Our target is the sugar fermentation stimulation protein homolog from Desulfitobacterium hafniense: MKYTNIREGQFLSRPNRFIAKVEIDGKEEICHVKNTGRCRELLIPGVTVFLQEADFEHRKTKYDLIGVRKGNRLINMDSQVPNKVFCEWLEKGYFQELQHIKQEQTFRNSRFDFYLEAGQRKIFVEVKGVTLEEEGVALFPDAPTERGVKHLRELSQAVAAGYEAYVVFIIQMKDIHYFTPNIKTHQAFGDALIQADKQGVKILALDCEVTEDSIEAGDFVTVKLVEG

Our starting binder is a nanobody of 122 residues: EVQLLESGGGEVQPGGSLRLSCAASGFTLSEVSMSWYRQAPGKQREWVSVIYTGGSTKYAESVKGRFTISRDNAKNTLYLQMSSLRAEDTAVYYCTSLKETDTGGIDFKMYWGQGTLVTVKP

The two are predicted to dock like this:
């Protein structure tokens, strides 16, 4: 997918999870952050950021912060884009005989990001965006996530009910060696991922080709599960 | 009603070229992602190439550097330029579209053409 009207700026501060102060063309601008995570490793005063100029008829803030440079690495930090990247990736035929894609689909008391019909296969998918990396290793989550644990348990219930279930990590950057759960931050998520795998949930990780104004699914990344 | 009509298939010698066309009706081609698939005799249908609404393109590794996907928005037509054709490229080629089925943008259906046969002679 491609963003329109991208501007470059320098990150100044983040007074709350929705707002960033960014210097653009020598002026301080108030920008919306399209990521509700803390992103402490990314949003450091003085880093180069990329912003989409919003249609101000929609919005009080003129800009959406969507990307950040971490050293030589360009990272997309739009928390809404991983689902779109996944949907675009589905057109590459990973699921044979794909006929129908439904988003935000309910199964009993659970809501999943995607429900797919591919031939006779009925498939639920949860998508997780990944913006945290350390030394070329992609890590999820960046903070404790009870919701993420709940989603993995719900995917396992779908498998037990006769569906296929996937959790897909969209790594919003390139040049990643492998993906592993962030057990230092949330042991319970790592444990839940191991249990989901044992119960038949499929685990995929994809990196992305990221530019100042675009993000697209790239290649599969090795998933390394760990026990703590 | 959505319709996709492929043409341009035929017989060609190894190393030769063909250009496939897919005429779209019932929707605006530039507003959706468009793909090519192929199915060789006795094989599963496989993805060949995609062009996204933003104009970016991707190719299966087996065709990269030899095939080019493009579109003509004025003619509402998708193309696949094939060059350096090999025996393994022999297949029925299908044009596909992934199109929104409701106004909420959350439900999509995949539409298929009837296919056009490409035969690369040994």
């Amino acid at each position: 997918m491609k963003y329109t009207n991208i501007r470059e700026g320098q990150f100044l501060s983040r007074p709350n999870r929705f707002i960033a102060k960014v210097e653009i063309d020598g002026k301080e601008e108030i920008c919306h952050v399209k990521n509700t995570g803390r992103c402490r490793e990314l949003l450091i005063p003085g880093v180069t950021v990329f912003l989409q100029e919003a249609d101000f008829e929609h919005r009080k803030t003129k800009y959406d912060l969507i990307g950040v440079r971490k050293g030589n690495r360009l990272i997309n930090m739009d928390s809404q884009v991983p689902n779109k990247v996944f949907c675009e990736w589905l057109e590459k035929g990973y699921f044979q005989e794909l006929q129908h894609i439904k988003q935000e689909q309910t199964f009993r008391n659970s809501r999943f990001d995607f429900y797919l019909e591919a031939g006779q296969r009925k498939i639920f998918v949860e998508v997780k965006g990944v913006t945290l990396e350390e030394e070329g290793v992609a890590l999820f989550p960046d903070a404790p996530t009870e919701r993420g644990v709940k989603h993995l348990r719900e995917l396992s219930q779908a498998v037990a009910a006769g569906y296929e279930a996937y959790v897909v990590f969209i790594i919003q950057m390139k040049d990643i060696h492998y993906f592993t759960p962030n057990i230092k931050t949330h042991q319970a998520f790592g444990d839940a991922l191991i249990q989901a795998d044992k119960q038949g949930v499929k685990i995929l990780a994809l990196d992305c080709e990221v530019t100042e104004d675009s993000i697209e699914a790239g290649d599969f990344v090795t998933v390394k599960l760990v026990e703590g | 009603e959505v319709q996709l009509l492929e043409s341009g298939g035929g017989e060609v010698q190894p190393g030769g070229s063909l250009r496939l066309s897919c005429a779209a009706s019932g929707f605006t081609l530039s507003e959706v992602s468009m793909s090519w698939y192929r199915q060789a005799p006795g094989k599963q249908r496989e993805w060949v190439s995609v062009i996204y609404t933003g104009g970016s393109t991707k190719y299966a590794e087996s065709v990269k550097g030899r095939f080019t996907i493009s579109r003509d928005n004025a003619k509402n037509t998708l193309y696949l330029q094939m060059s350096s054709l090999r025996a393994e490229d022999t297949a029925v080629y299908y044009c596909t579209s992934l199109k929104e089925t409701d106004t909420g943008g959350i439900d999509f259906k995949m539409y298929w053409g009837q296919g056009t046969l490409v035969t690369v002679k040994p």

The site on the target runs from a helix bearing Glu88, Glu91 and Lys92, through a loop, into a strand from Gln99 to Gln103, with Glu216 nearby. The binder's CDR3 pairs with that strand through backbone hydrogen bonds at positions 106, 108 and 110, while its other CDRs and framework meet the helix and loop.

We number each chain sequentially, without an antibody scheme. Every structure and outcome here comes from computational prediction, and none is measured.

## Variant 1

We begin with I106K, D107E and M110R, and the bottom line is much better predicted binding. The binder keeps its backbone pairing and adds side-chain bonds: Lys106 forms a salt bridge with target Glu104, the longer Glu107 hydrogen-bonds to target His100, and Arg110 bridges to target Glu91. These swaps arrive together, so none gets sole credit. This becomes the working design.

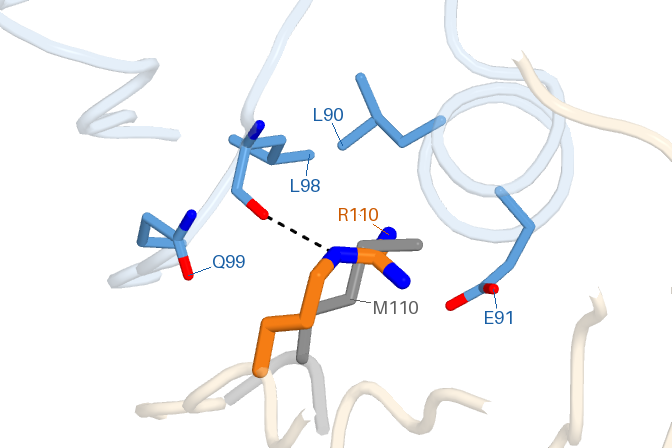
M110R beside target Glu91, Leu98 and Gln99, with the old side chain gray, the new one orange and the target's residues blue. These views use one predicted model apiece and draw its polar contacts as dashes; only those that persist from model to model count as bonds in the text.

## Variant 2

All told, the Y52H, L98K, K109Q variant is predicted to bind far more weakly. In the working design, Tyr52 rests against target Glu88 and Glu91, and Leu98 against target Glu91 and Ile101. Disturbing that packing may be the cost, but the variant has no reliable placement to inspect.

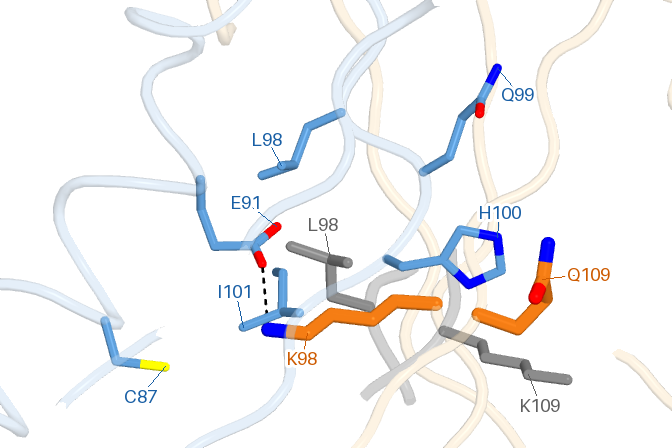
L98K and K109Q near target Glu91, His100 and Ile101.

## Variant 3

With S35Y, L98E and K109S, the binder is expected to engage far less strongly than the working design. Its small Ser35 had hydrogen-bonded to target Glu91. Tyrosine may crowd that spot, and a glutamate at 98 may repel the same acid, though the pose is too uncertain to tell.

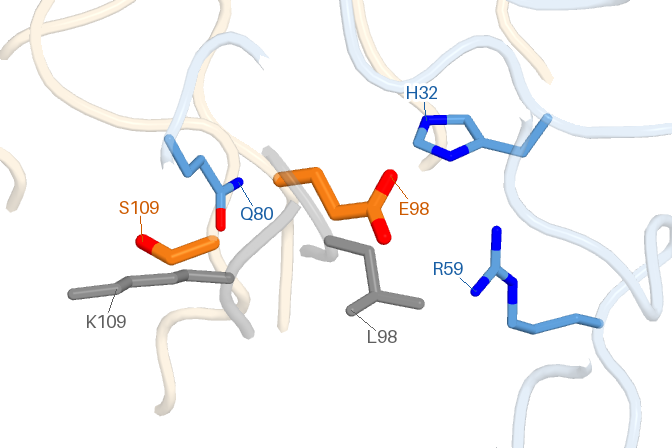
L98E and K109S, with the old binder overlaid on the new pose, near target His32, Arg59 and Gln80.

## Variant 4

The K106L, F108L, K109Y variant binds much worse in the prediction. Binder Leu106 trades the salt bridge with target Glu104 for packing, Leu108 still touches target Ile101, and Tyr109 lies against target His100 as lysine did. Framework bonds to target Glu97 and Gln99 disappear while others form, so the contacts hardly explain so large a drop.

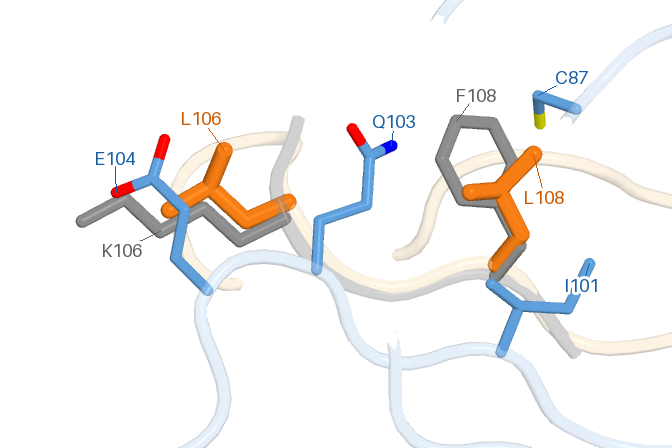
F108L and K106L beside target Cys87, Ile101, Gln103 and Glu104.

## Variant 5

We can label Y52K, K106Y and R110S as sharply reducing predicted affinity. These swaps remove the binder's ring against the helix and the side chains that bridge to target Glu104 and Glu91. Any of those losses could matter, and no dependable pose emerges to separate them.

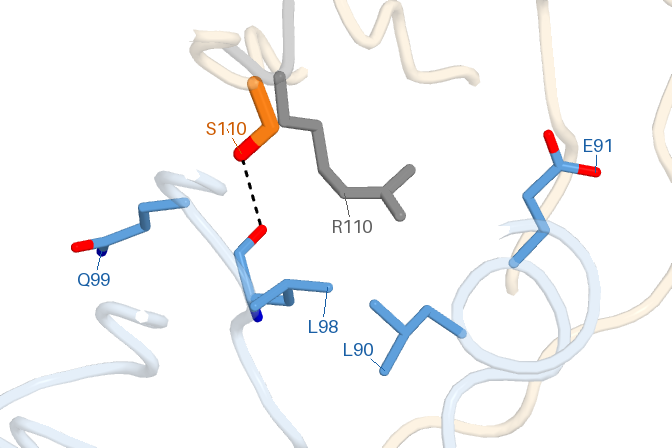
R110S near target Glu91, Leu98 and Gln99.

## Variant 6

For S35N, F108M and R110H, the bottom line is poorer predicted binding. Binder Asn35 keeps the hydrogen bond to target Glu91, but His110, shorter than arginine and usually neutral, loses the salt bridge to it. Binder Met108 stops packing against target Ile101. The backbone pairing survives, which suggests the cost lies in side-chain fit.

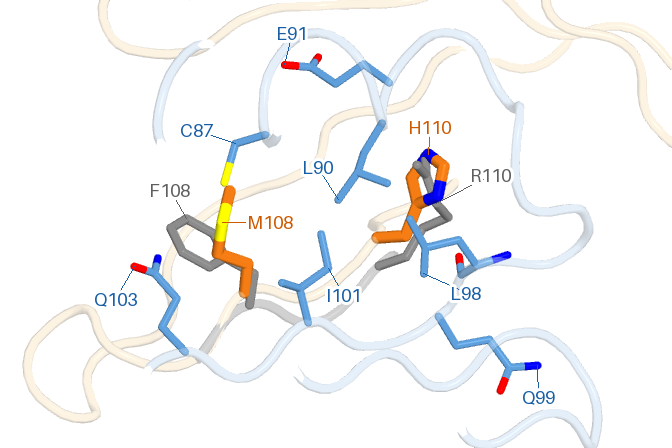
R110H and F108M beside target Glu91, Leu98, Gln99 and Ile101.

## Variant 7

Taken together, Y52H, S56K and L98K give far weaker computed binding. Binder Lys98 gains a salt bridge with target Glu91 but gives up leucine's packing on target Ile101. Neither His52 nor Lys56 holds a lasting contact with the target, and binder Ser35 loses its hydrogen bond. A new charge pair apparently cannot replace the close fit around the helix.

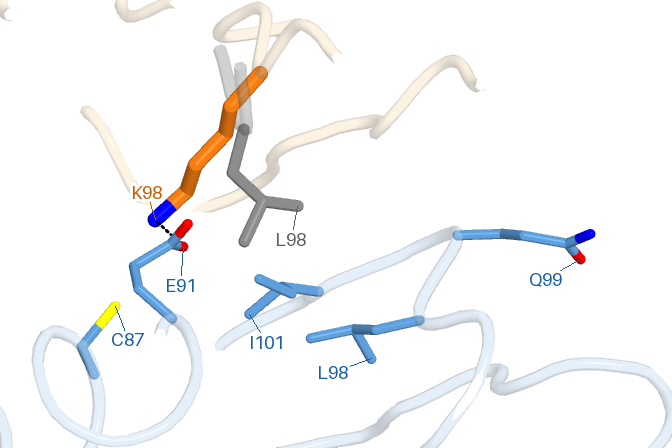
L98K near target Cys87, Glu91 and Ile101.

## Variant 8

The V50H, Y52E, E107M variant is modelled as engaging far less strongly than the working design. Binder Val50 and Tyr52 had both covered target Glu91, and Glu107 had bonded to target His100. An acid at 52 plausibly suits the acidic helix poorly, but we have no trustworthy pose to check.

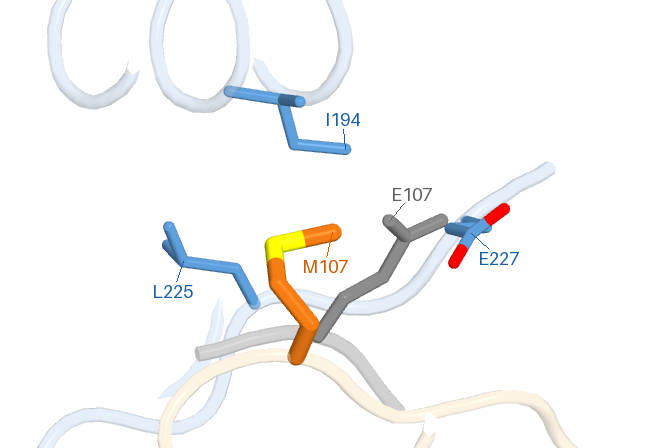
E107M, with the old binder overlaid on the new pose, near target Ile194, Leu225 and Glu227.

## Variant 9

The S56R, E107Y, R110N variant is predicted to bind much worse. Asparagine at binder position 110 lacks arginine's reach and charge for target Glu91, and position 56 grows bulky where serine only grazed target Glu216. The binder's placement is uncertain, so these remain possible causes.

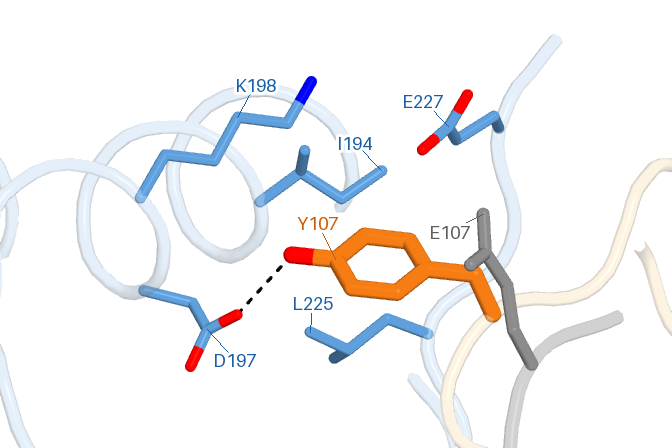
E107Y, with the old binder overlaid on the new pose, near target Ile194, Asp197 and Lys198.

## Variant 10

Our verdict on S56Y, K106W and K109Q is a large loss of predicted affinity. Binder Tyr56 picks up target Met1, Glu88 and Glu216, and Gln109 bonds to the backbone of target Gln99. Meanwhile, Trp106 loses the salt bridge to target Glu104, and Val50 leaves target Glu91. Added contacts evidently need not mean a better fit.

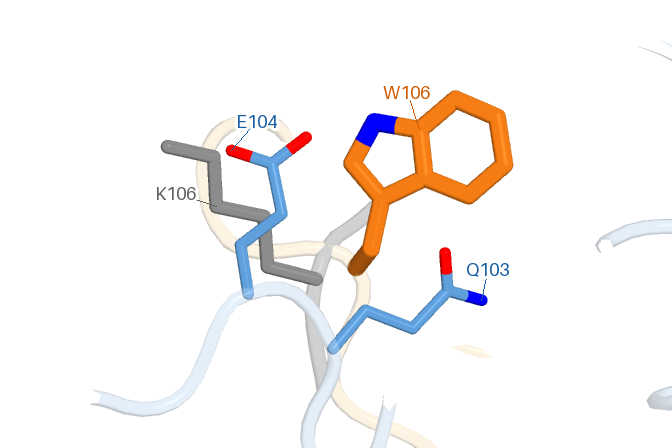
K106W beside target Gln103 and Glu104.

## Variant 11

With G105Q, F108L and K109S, the upshot is essentially unchanged predicted binding. Binder Gln105 makes no stable contact, Leu108 packs against target Ile101 as phenylalanine did, and Ser109 hydrogen-bonds to target His100 while Glu107 lets go of it. These positions seem to have some latitude. We keep the working design from variant 1.

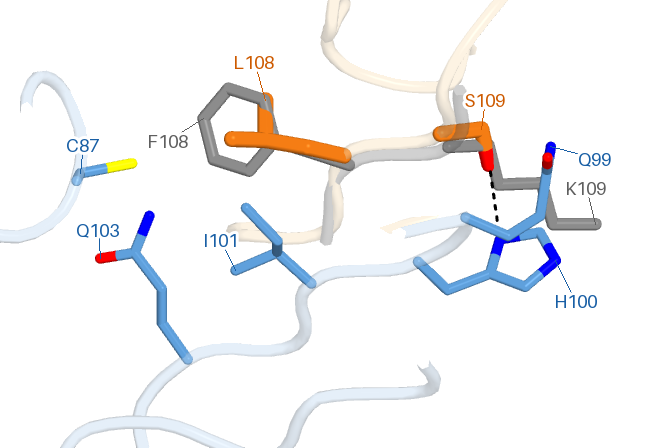
F108L and K109S near target His100 and Ile101.

## Variant 12

All told, the K99I, E100A, F108L variant is predicted to bind slightly more strongly. Binder positions 99 and 100 have no persistent target contact before or after, and Leu108 preserves the backbone bond and packing with target Ile101. The contacts don't explain this small gain. All three swaps enter the working design.

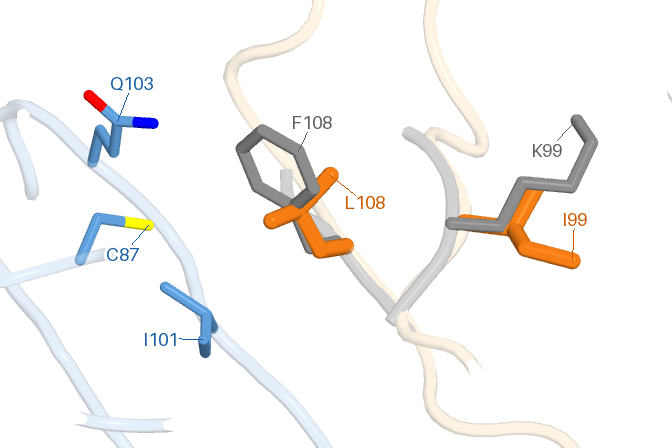
F108L and K99I, shown with target Cys87, Ile101 and Gln103.

## Variant 13

The K106L, E107H, K109Q variant is expected to engage less strongly than the working design. Binder Leu106 keeps its packing but cannot form a salt bridge with target Glu104. His107 stays against target Lys102 and loses target His100, which binder Gln109 still touches. The lost polar bonds may add up, and we set this variant aside.

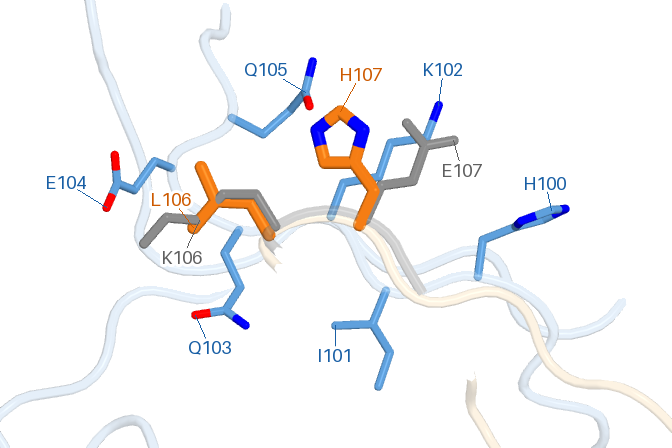
K106L and E107H beside target His100, Lys102 and Glu104.

## Variant 14

The K58S, K106L, K109Q variant binds better in the prediction. Binder Lys58 had bridged to target Glu216 while lying against target Lys92. Ser58 instead hydrogen-bonds to that lysine, perhaps relieving repulsion between like charges. Binder Leu106 packs against target Gln103 and Glu104, and Gln109 bonds to the backbone of target Gln99.

Variant 13 shares two of these swaps, which points toward Ser58, although the two variants also differ at 107. This becomes the working design.

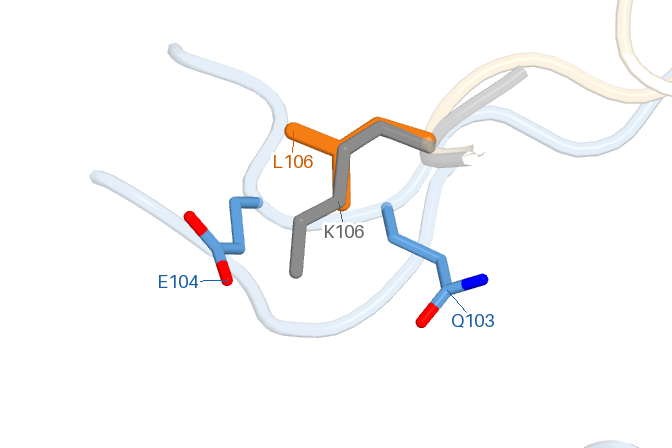
K106L beside target Gln103 and Glu104.

## Variant 15

We can label E31D, G104D and E107H as about neutral for predicted affinity. Binder positions 31 and 104 have no settled target contact either way, and His107 leans on target Lys102 as glutamate did. An acid at 107 therefore looks dispensable here. The working design stays.

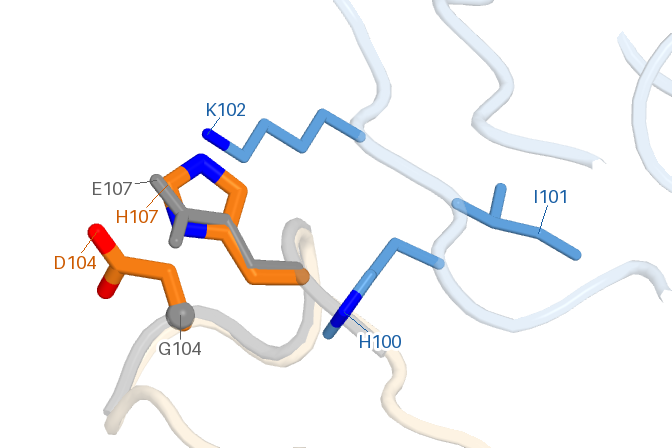
E107H and G104D, shown with target His100, Ile101 and Lys102.

## Variant 16

The bottom line on A100E, L108F and Q109K is little change in computed binding. Each swap restores a starting residue. Binder Glu100 has no firm contact, Phe108 keeps the backbone bond to target Ile101, and Lys109 exchanges a bond to target Gln99 for packing on target His100. We carry none forward.

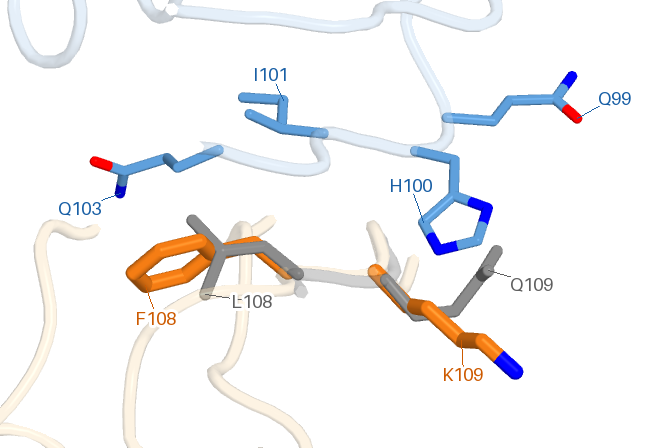
L108F and Q109K near target Gln99, His100 and Ile101.

## Variant 17

Altogether, S58Q, L106E and E107W give weaker predicted binding. Binder Gln58 bonds to target Lys92 and Glu216, Glu106 forms a salt bridge with target Lys102, and Trp107 spreads over target His100, Lys102 and Tyr115. However, position 106 stops packing against target Gln103 and Glu104, and binder Gln109 and Trp112 lose their bonds to target Gln99. Those losses may outweigh the gains.

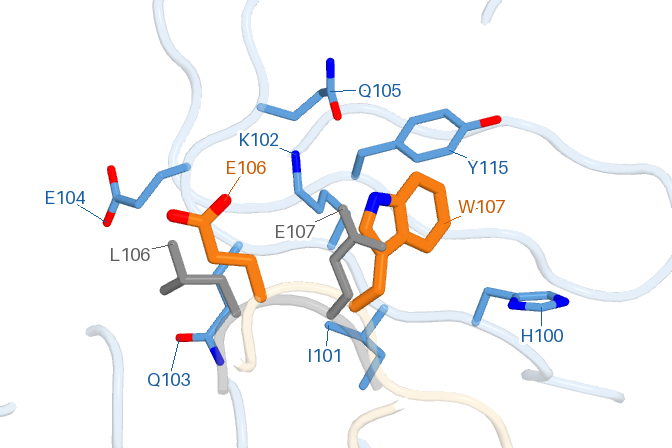
L106E and E107W beside target His100, Lys102, Glu104 and Tyr115.

## Variant 18

The E107Y, L108F, R110M variant is modelled as engaging about as strongly as the working design. Binder Tyr107 adds a hydrogen bond to target Gln105, and Phe108 keeps its backbone pairing. Met110 loses the salt bridge to target Glu91 but lies along target Leu98 and Gln99, so reach and packing may matter as much as charge there. The working design is unchanged.

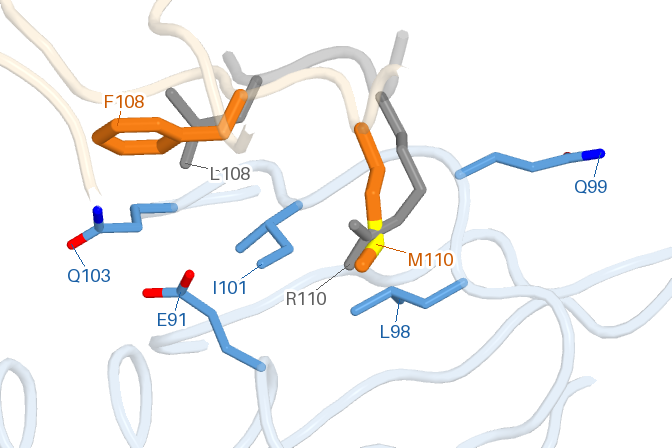
R110M and L108F near target Glu91, Leu98, Gln99 and Ile101.

## The design and its lessons

The best design overall is variant 14, predicted to bind far better than the start, with a confidently modelled interface. It carries K58S, K99I, E100A, I106L, D107E, F108L, K109Q and M110R.

Here is its sequence: EVQLLESGGGEVQPGGSLRLSCAASGFTLSEVSMSWYRQAPGKQREWVSVIYTGGSTSYAESVKGRFTISRDNAKNTLYLQMSSLRAEDTAVYYCTSLIATDTGGLELQRYWGQGTLVTVKP

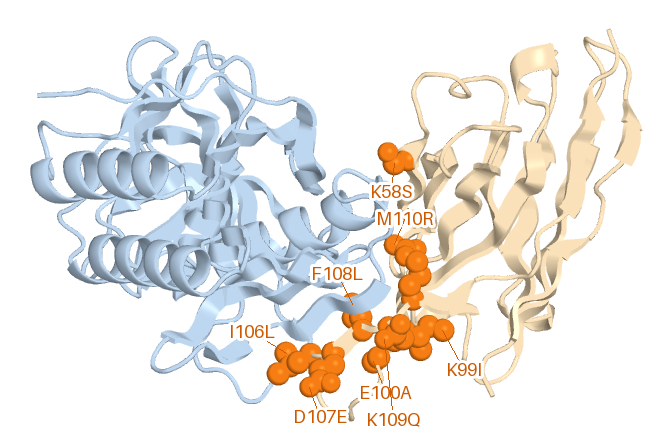
The whole final complex, with the target pale blue, the binder pale orange and the side chains that differ from the start as orange spheres.

So what does this target want? Every variant combines swaps, so our reading of single positions is an inference. Along the target's strand, the predictions favor backbone pairing from binder positions 106, 108 and 110 to target Gln103, Ile101 and Gln99. They accept leucine or lysine at 106, depending on the accompanying swaps, and hydrophobic leucine or phenylalanine at 108. At 110 they favor a long side chain, either arginine, which also reaches target Glu91, or methionine. Binder positions 107 and 109 allow more variety.

Around the helix, the predictions favor uncharged binder residues: small Ser35 bonding to target Glu91, Val50 and aromatic Tyr52 covering the helix, and hydrophobic Leu98 against neighboring target Ile101. Serine at 58 appears to suit target Lys92. The binder's framework residues Tyr37, Gln44, Arg45, Trp47 and Trp112 complete the interface, though no variant tests them.

Finally, the predictions favor avoiding a charge at binder position 98, the loss of Tyr52, bulky residues at 35 or 56, aromatic rings at 106 and short side chains at 110. Every variant carrying one of those changes is predicted to bind worse, even when it gains a salt bridge or new packing.